# Point mutations in a minibinder against formamidopyrimidine-DNA glycosylase

The target is formamidopyrimidine-DNA glycosylase from Alphaproteobacteria.

Target sequence: MPELPEVETVTTGLNFAIKNLIVKKVHVNRYDLRIKVSNEITSVLNNLKVIAVKRRAKFGIIHFENEYSVVFHLGMSGRIVIDRETFTPLQKHDHIAIELCKKNNKNYKLRFSFRDPRRFGFFNIYKTHSINYNNLFKALGPEPLADNFSIDNLFNKITKSHSNIKSLLLNQNIISGLGNIYVCEALFLAGISPRTKGYSLSLKQIESLYYKIKAVLLKAIKEGGTSIQDHKKVSGEIGYFQNYLSVYNREKEKCYNNCKEQIIRFKQNGRSTYYCPKCQK

Starting binder sequence: MNLNKEMTEEDEIDFGIKLFKTIERLKDSKDVEDQLERSRAWLILKFALNVLTKEEAEKLVKKVGKKSSGKGEKYLKELKEFLKRILKR

The predicted pose of the binder on its target:
């Protein structure tokens, strides 16, 4: 379940690997992903240089020469797999793969693939800044790790709502990039119950939540995100934030704050919520 | 932070040292963009170690430690623990 830290890990690793390389070949094994892949992707990218790989919310963006970009979303199961020099055979769920080389060394070869067994993600080409490109990001709230994410903005959006705080933080129009893991973790660190209604939160609670969101995301990025499998090392699988989870997936385990309580799991709007009922009021 | 150009072993070591200096320089900043840059520097350093051979990765960690001030030793410990994890894969 890639959230902001996992996508940041993927895009940072991909940028490190492919920036300034030249596309030599695009393989499309399956066009009918969640968003149909444009047929022109195999010709348009040929011989273009990769300018940069960036992230917006849970989207990865590969900027190429000539104002083209690939935008991808990992969905639930999507990964970027990188092979250098000698390529392993593409697997069944490697839907798109791109081979690249250095301009001055055609024997230097790198391939990355978009592997997505459940096909909830997408991977497609856009003319950068086109109407279709801009519409991907149109309704997204602020980046939690950017200067335009402010305590005042968060306070105003949250305290006018009768929805519970967990649902508000999961709303990508209010704040972008959070999912179930990092909302549960941030609420624990802020001492806020996931059941608390937005209108009842004080400015001090919102200020605490603002800083704890930033802190948990920065720590997760430093640790390479939350990883659930060890065998995907080629894609930059280096995530160890699972060793720092305070509540997520820890139901019936002892709270780390030296209270007497166990972590509670309950269903909230169709998703599992994890919290400590003593520490989070 | 661009390693896709043709690089020698010394170039990779120098890039690693630059990342380590960024991590140290930004350790106490309250600016969110600096904090993100610091987290990215850690992440890139771990990617560099992950794509190197065992011998190259060990040499990078040794060179970073040799050129570090005494304050760098705890960061070097963290890098060594990360290296142990990737070598068990």
């Amino acid at each position: 379940m890639p959230e902001l830290p996992e996508v940041e890990t993927v895009t940072t690793g991909l940028n490190f690997a492919i920036k300034n390389l030249i596309v030599k070949k695009v393989h499309v094994n399956r066009y009918d992903l969640r968003i149909k892949v444009s047929n022109e992707i195999t010709s348009v990218l040929n011989n273009l240089k990769v300018i940069a790989v960036k992230r917006r919310a849970k989207f990865g963006i590969i900027h190429f020469e000539n104002e083209y970009s690939v935008v991808f979303h990992l969905g639930m199961s999507g990964r970027i797999v990188i092979d250098r020099e000698t390529f392993t055979p593409l697997q069944k769920h490697d839907h798109i793969a791109i081979e690249l080389c250095k301009k001055n060394n055609k024997n230097y070869k790198l391939r990355f693939s978009f592997r997505d067994p459940r096909r909830f993600g997408f991977f497609n080409i856009y003319k950068t800044h086109s109407i279709n490109y801009n519409n991907l990001f149109k309704a997204l709230g602020p980046e939690p790790l950017a200067d335009n994410f402010s305590i005042d903005n968060l306070f105003n959006k949250i305290t006018k709502s009768h929805s519970n705080i967990k649902s508000l933080l999961l709303n990508q129009n209010i704040i972008s990039g959070l999912g179930n893991i990092y909302v549960c973790e941030a609420l624990f660190l802020a001492g806020i119950s996931p059941r608390t209604k937005g209108y009842s939160l004080s400015l001090k609670q919102i200020e605490s939540l603002y800083y704890k969101i930033k802190a948990v995301l920065l720590k997760a990025i430093k640790e390479g995100g939350t990883s659930i499998q060890d065998h995907k090392k080629v894609s930059g699988e280096i995530g160890y934030f699972q060793n720092y989870l305070s509540v997520y997936n820890r139901e019936k385990e002892k709270c780390y704050n030296n209270c007497k309580e166990q972590i509670i799991r309950f269903k909230q709007n169709g998703r599992s919520t994890y919290y400590c009922p003593k520490c989070q009021k | 932070m661009n390693l896709n150009k043709e690089m020698t072993e010394e170039d990779e070591i120098d890039f690693g040292i630059k990342l380590f200096k960024t991590i140290e320089r930004l350790k106490d900043s309250k600016d969110v963009e600096d904090q993100l840059e610091r987290s990215r520097a850690w992440l890139i350093l771990k990617f560099a170690l992950n794509v190197l051979t065992k011998e190259e990765a060990e040499k990078l960690v040794k060179k970073v430690g040799k050129k570090s001030s005494g304050k760098g030793e705890k960061y070097l410990k963290e890098l060594k623990e990360f290296l142990k994890r990737i070598l068990k894969r």

All structures and effects reported here are computed predictions, not measurements, and real binding may differ.

## 1. Mutant L36I, R40K

In binder helix 2, L36 lies against target L145 and L218, and R40 forms a salt bridge with target E8. Predicted affinity decreases, so the starting design remains the reference. I36 and K40 keep the same partners, but binder V32 loses target L145 and K214. These conservative mutations may alter how the helix sits, although their effects cannot be separated.

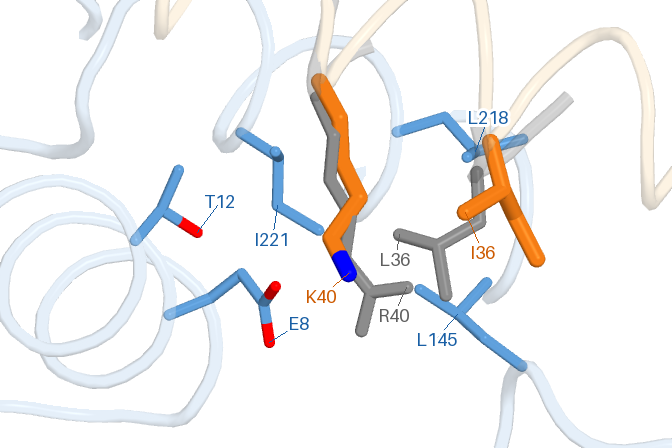
L36I and R40K near target E8, L145 and L218, with old side chains in gray, new ones in orange and target residues in blue. Dashes in these pictures mark polar contacts in a single prediction; the discussion ignores those that don't recur across predictions.

## 2. Mutant N4M, I44N

Binder N4, in the N-terminal loop, grazes target K102, while I44 in helix 2 rests on target F16. The pair is predicted to be tolerated, with little net change, and is not retained. N44 only brushes target T12 and F16. Binder M4 and V51 now reach F16 as L3 leaves it, so new hydrophobic contacts may offset lost ones.

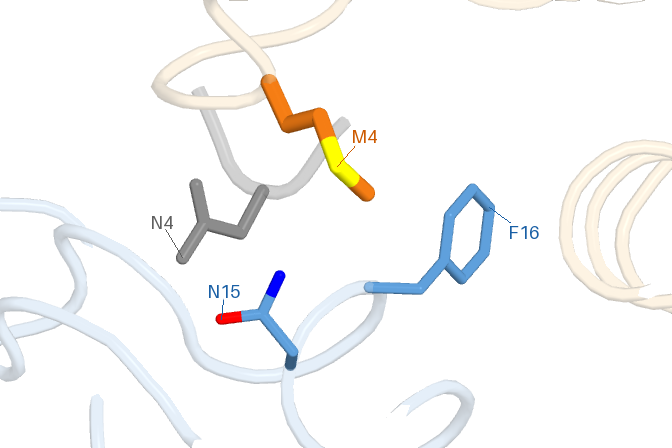
N4M near target N15 and F16, with the old binder superimposed on the new pose.

## 3. Mutant L43K

Binder L43, in helix 2, contacts target T9, T12 and I221. Predicted affinity decreases sharply, and the mutation is discarded. No reliable binding mode emerges. Lysine probably brings a charge into a nonpolar patch that cannot compensate for its loss of surrounding water.

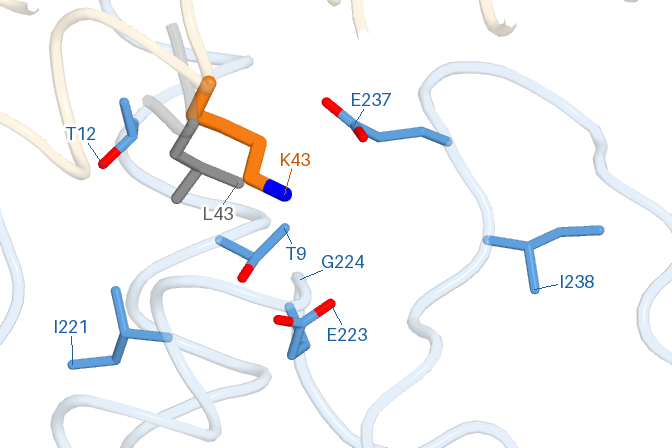
L43K with target T9, T12, I221 and nearby residues.

## 4. Mutant S39V, I86R

Binder S39, in helix 2, hydrogen-bonds to the backbone of target L218 and touches I221 and K222. I86, in helix 4, has no consistent target partner. Predicted affinity increases greatly, and this double mutant becomes the reference.

V39 gives up the hydrogen bond but stays against I221 and K222. Binder V32 and E33 gain target A146, and L36 exchanges target L218 for E8. Valine plausibly suits the nonpolar surface of I221 and the K222 side-chain stem better than serine does. R86 makes no lasting contact, which points toward V39, but neither mutation is tested alone.

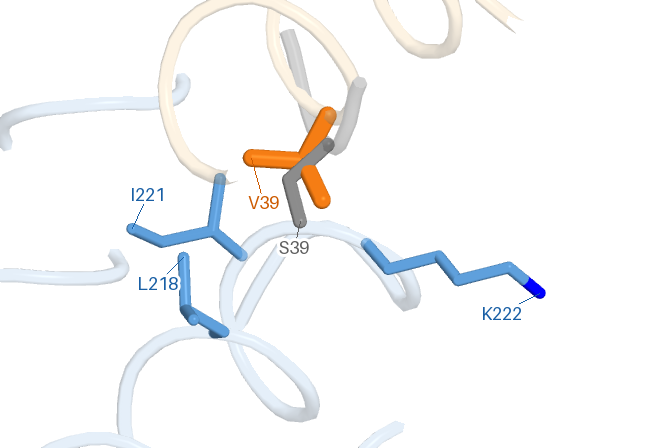
S39V beside target L218, I221 and K222.

## 5. Mutant A48M

Binder A48, in helix 2, makes only marginal contact with target F16. Methionine is predicted to be advantageous and joins S39V and I86R in the reference. M48 settles against F16, probably because its longer, flexible side chain covers more of the aromatic ring. The gain comes even though binder N4 loses target Y108 and binder E6 loses a hydrogen bond to target N105.

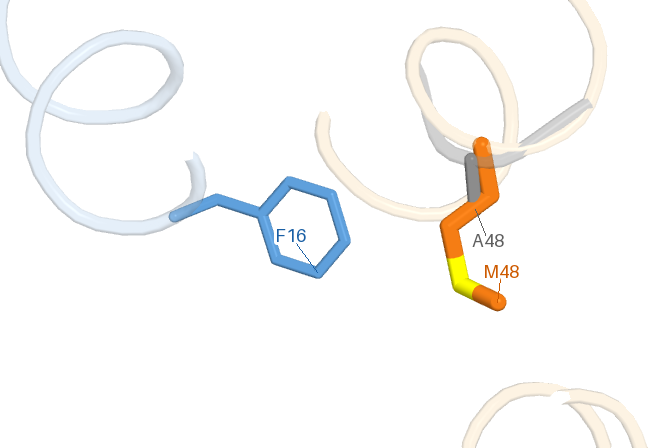
A48M next to target F16.

## 6. Mutant K5N

Binder K5, in the N-terminal loop, skims target K102. Predicted affinity is essentially unchanged, and the reference stands. N5 hydrogen-bonds to the backbone of target K19 and touches N20. Such a peripheral bond may do little more than replace one to water.

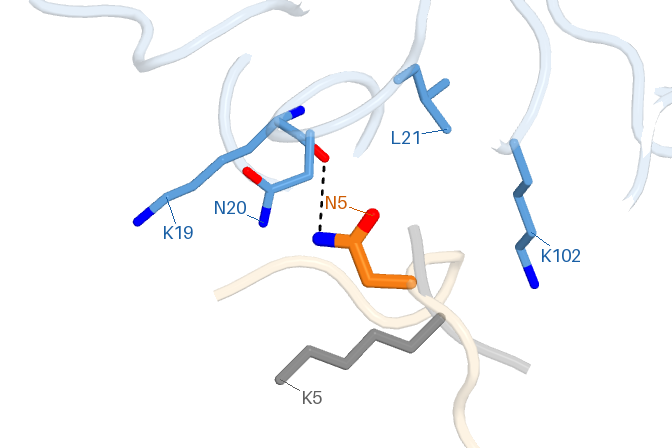
K5N near target K19, N20, L21 and K102.

## 7. Mutant L36Q

In the reference, binder L36 sits against target E8 and L145. Glutamine is predicted to be highly damaging and is not kept. Q36 still touches L145 and hydrogen-bonds to its backbone, but the binder shifts. Binder V32 and E33 lose target A146, and E33 loses its hydrogen bond to the target D147 backbone, while binder E6 gains target K102. Leucine's nonpolar shape seems to hold this end of helix 2 in a way that the polar amide cannot.

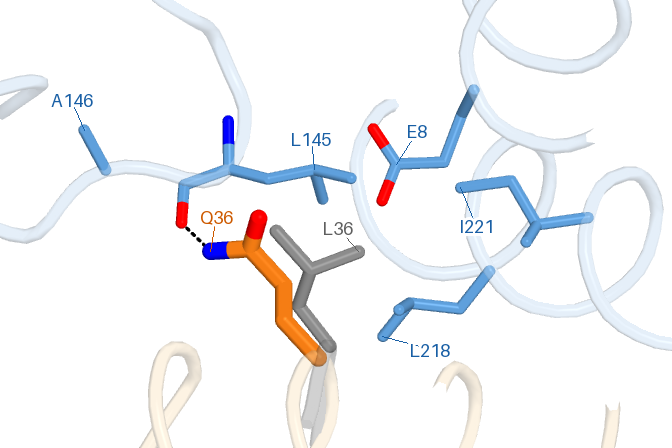
L36Q among target E8, L145, A146, L218 and I221.

## 8. Mutant N50R

Binder N50, late in helix 2, lightly touches target S235 and E237. With arginine, predicted affinity decreases, and N50 stays. R50 lies against E237 and forms a salt bridge with it, so the contacts do not account for the loss. Immobilizing a long, charged side chain may cost more than the bridge returns.

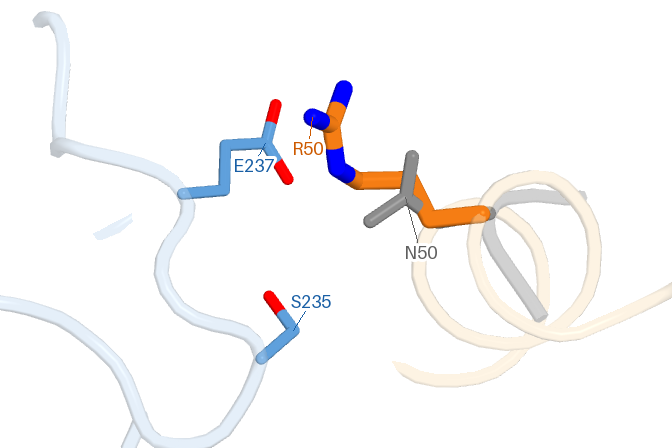
N50R beside target S235 and E237.

## 9. Mutant R40E, F47L

Binder R40 pairs with target E8, touches T12 and lies near the like-charged R55. Binder F47, also in helix 2, contacts target F16 and S235. A large decrease in predicted affinity follows, and both mutations are dropped. The complex can no longer be modelled with confidence. Glutamate would face the negative charge of E8, and leucine removes an aromatic partner for F16, so either could contribute.

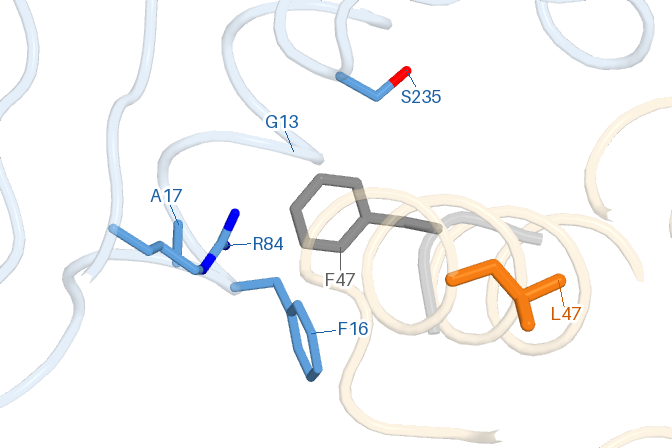
F47L near target G13, F16 and S235, with the mutant superimposed on the reference pose.

## 10. Mutant V32K, F47L

Binder V32, at the start of helix 2, contacts target L145, A146 and K214, while F47 lies against target F16 and S235. This combination is predicted to be severely damaging, and the reference is unchanged. No dependable pose is found. K32 would place a positive charge beside both nonpolar residues and target K214. However, F47L is shared with mutant 9 and could explain both losses.

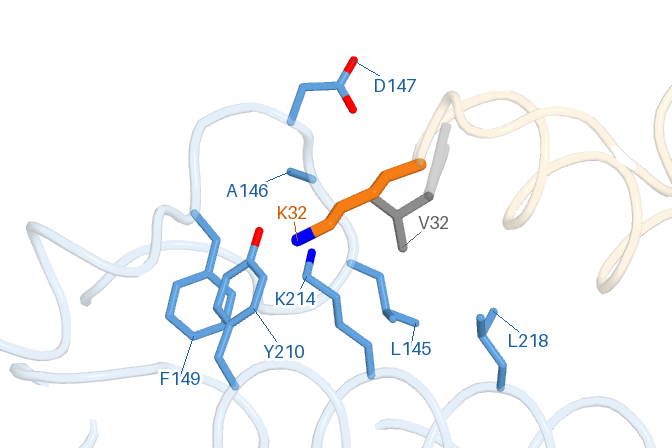
V32K near target L145, A146 and K214, with the mutant superimposed on the reference pose.

## 11. Mutant N4H

In the current reference, binder N4 hydrogen-bonds to the backbone of target K19 and touches N20 and L21. Histidine is predicted to be tolerated, without a gain, so N4 remains. H4 has no persistent contact with the target, which suggests that the interactions of this loop residue contribute little.

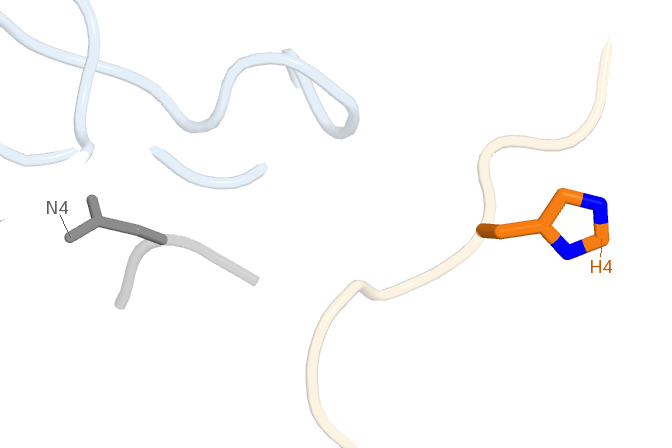
N4H, with the old binder superimposed on the new pose and no target residue close enough to draw.

## 12. Mutant L36E, V39L

Binder L36 contacts target E8 and L145, and V39, a helical turn away, contacts target I221 and K222. Predicted affinity decreases steeply, and neither mutation is adopted. The binder has no well-defined placement. E36 would put a negative charge next to E8 and remove nonpolar contact with L145, consistent with the cost of L36Q. L39 may also be too bulky, but its own effect is unresolved.

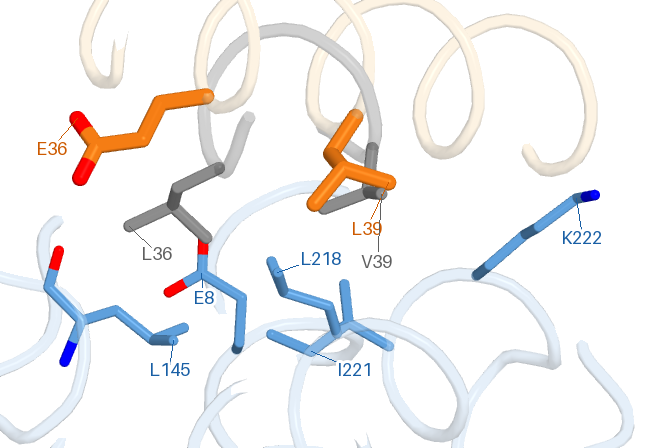
L36E and V39L with target E8, L145, I221 and K222.

## 13. Mutant I44L

Binder I44 rests on target T12 and F16. Leucine is predicted to be damaging, so isoleucine is kept. L44 has the same partners, and binder R40 is no longer close to target R55, so the contacts offer no clear explanation. Side-chain shape may matter, although I44N was tolerated alongside N4M in the starting design.

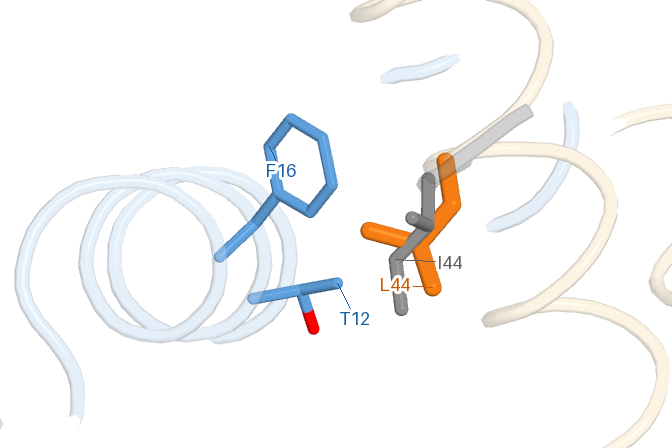
I44L against target T12 and F16.

## 14. Mutant E78D

Binder E78, in helix 4, forms a salt bridge with target K222. Predicted affinity holds about steady, and the reference keeps E78. D78 preserves the bridge, presumably because the flexible lysine can reach either acidic side chain.

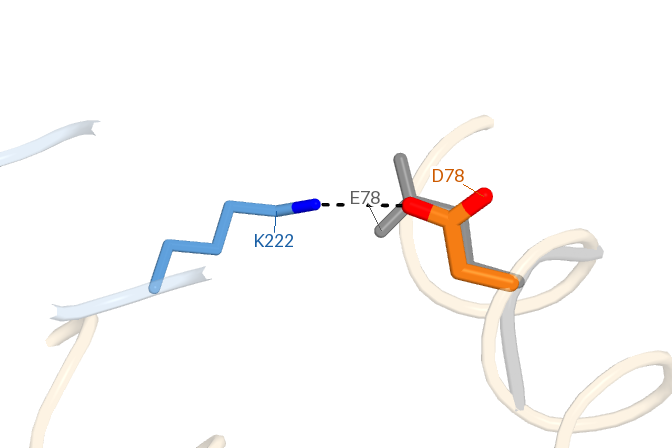
E78D beside target K222.

## 15. Mutant R40L

Binder R40 bridges to target E8 and touches T12, with target R55 nearby. Predicted affinity decreases drastically, and the mutation is rejected. No convincing complex is obtained. Leucine removes the possible repulsion from R55 but cannot pair with E8, which suggests that the salt bridge matters more. Losing arginine could therefore suffice to explain mutant 9 as well.

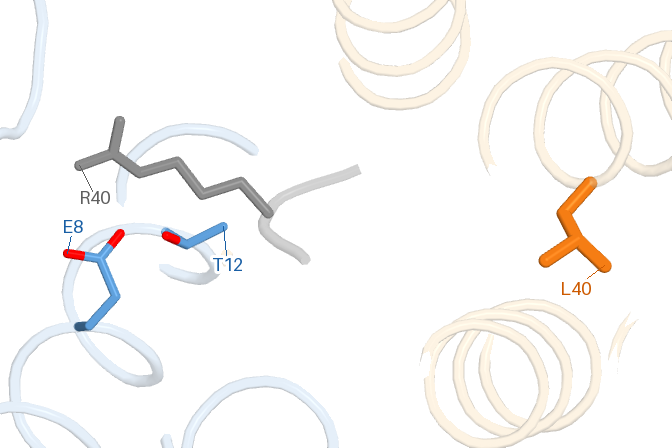
R40L near target E8 and T12, with the mutant superimposed on the reference pose.

## Final design and target preferences

The best design is mutant 5, which carries S39V, A48M and I86R. Its predicted affinity is far higher than that of the starting design, and its interface is modelled with confidence.

Final binder sequence: MNLNKEMTEEDEIDFGIKLFKTIERLKDSKDVEDQLERVRAWLILKFMLNVLTKEEAEKLVKKVGKKSSGKGEKYLKELKEFLKRRLKR

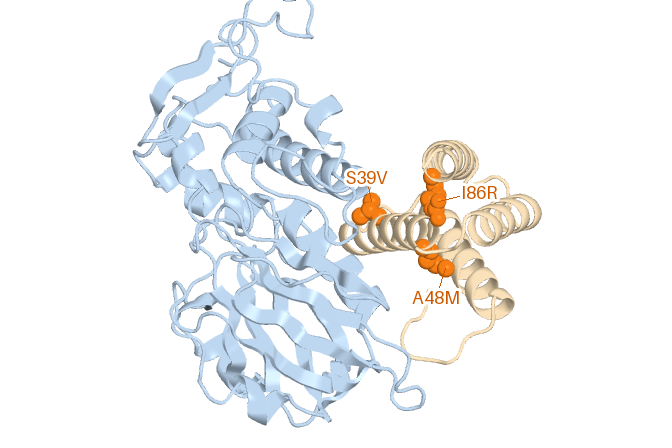
The final complex, with the target in pale blue, the binder in pale orange and the side chains that differ from the start as orange spheres.

The predictions favor an interface carried by binder helix 2, with mostly nonpolar side chains around a charged anchor. That anchor is R40, opposite target E8, and its importance is shown most directly by R40L. Binder L36 against target L145 and L43 against target T9 and T12 both appear to need their hydrophobic side chains. Methionine at position 48 improves the predicted fit to target F16, where I44 is preferred to leucine. V39 against target I221 and K222, V32 against target L145 and A146, and F47 against target F16 are also worth keeping, although the evidence comes only from double mutants.

The periphery is more permissive: binder positions 4 and 5 accept the replacements tried, and either acidic residue at position 78 pairs with target K222. The predictions argue against polar or charged residues at position 36, lysine at 43, arginine at 50 and replacement of R40. An added hydrogen bond or salt bridge does not by itself raise predicted affinity against this target.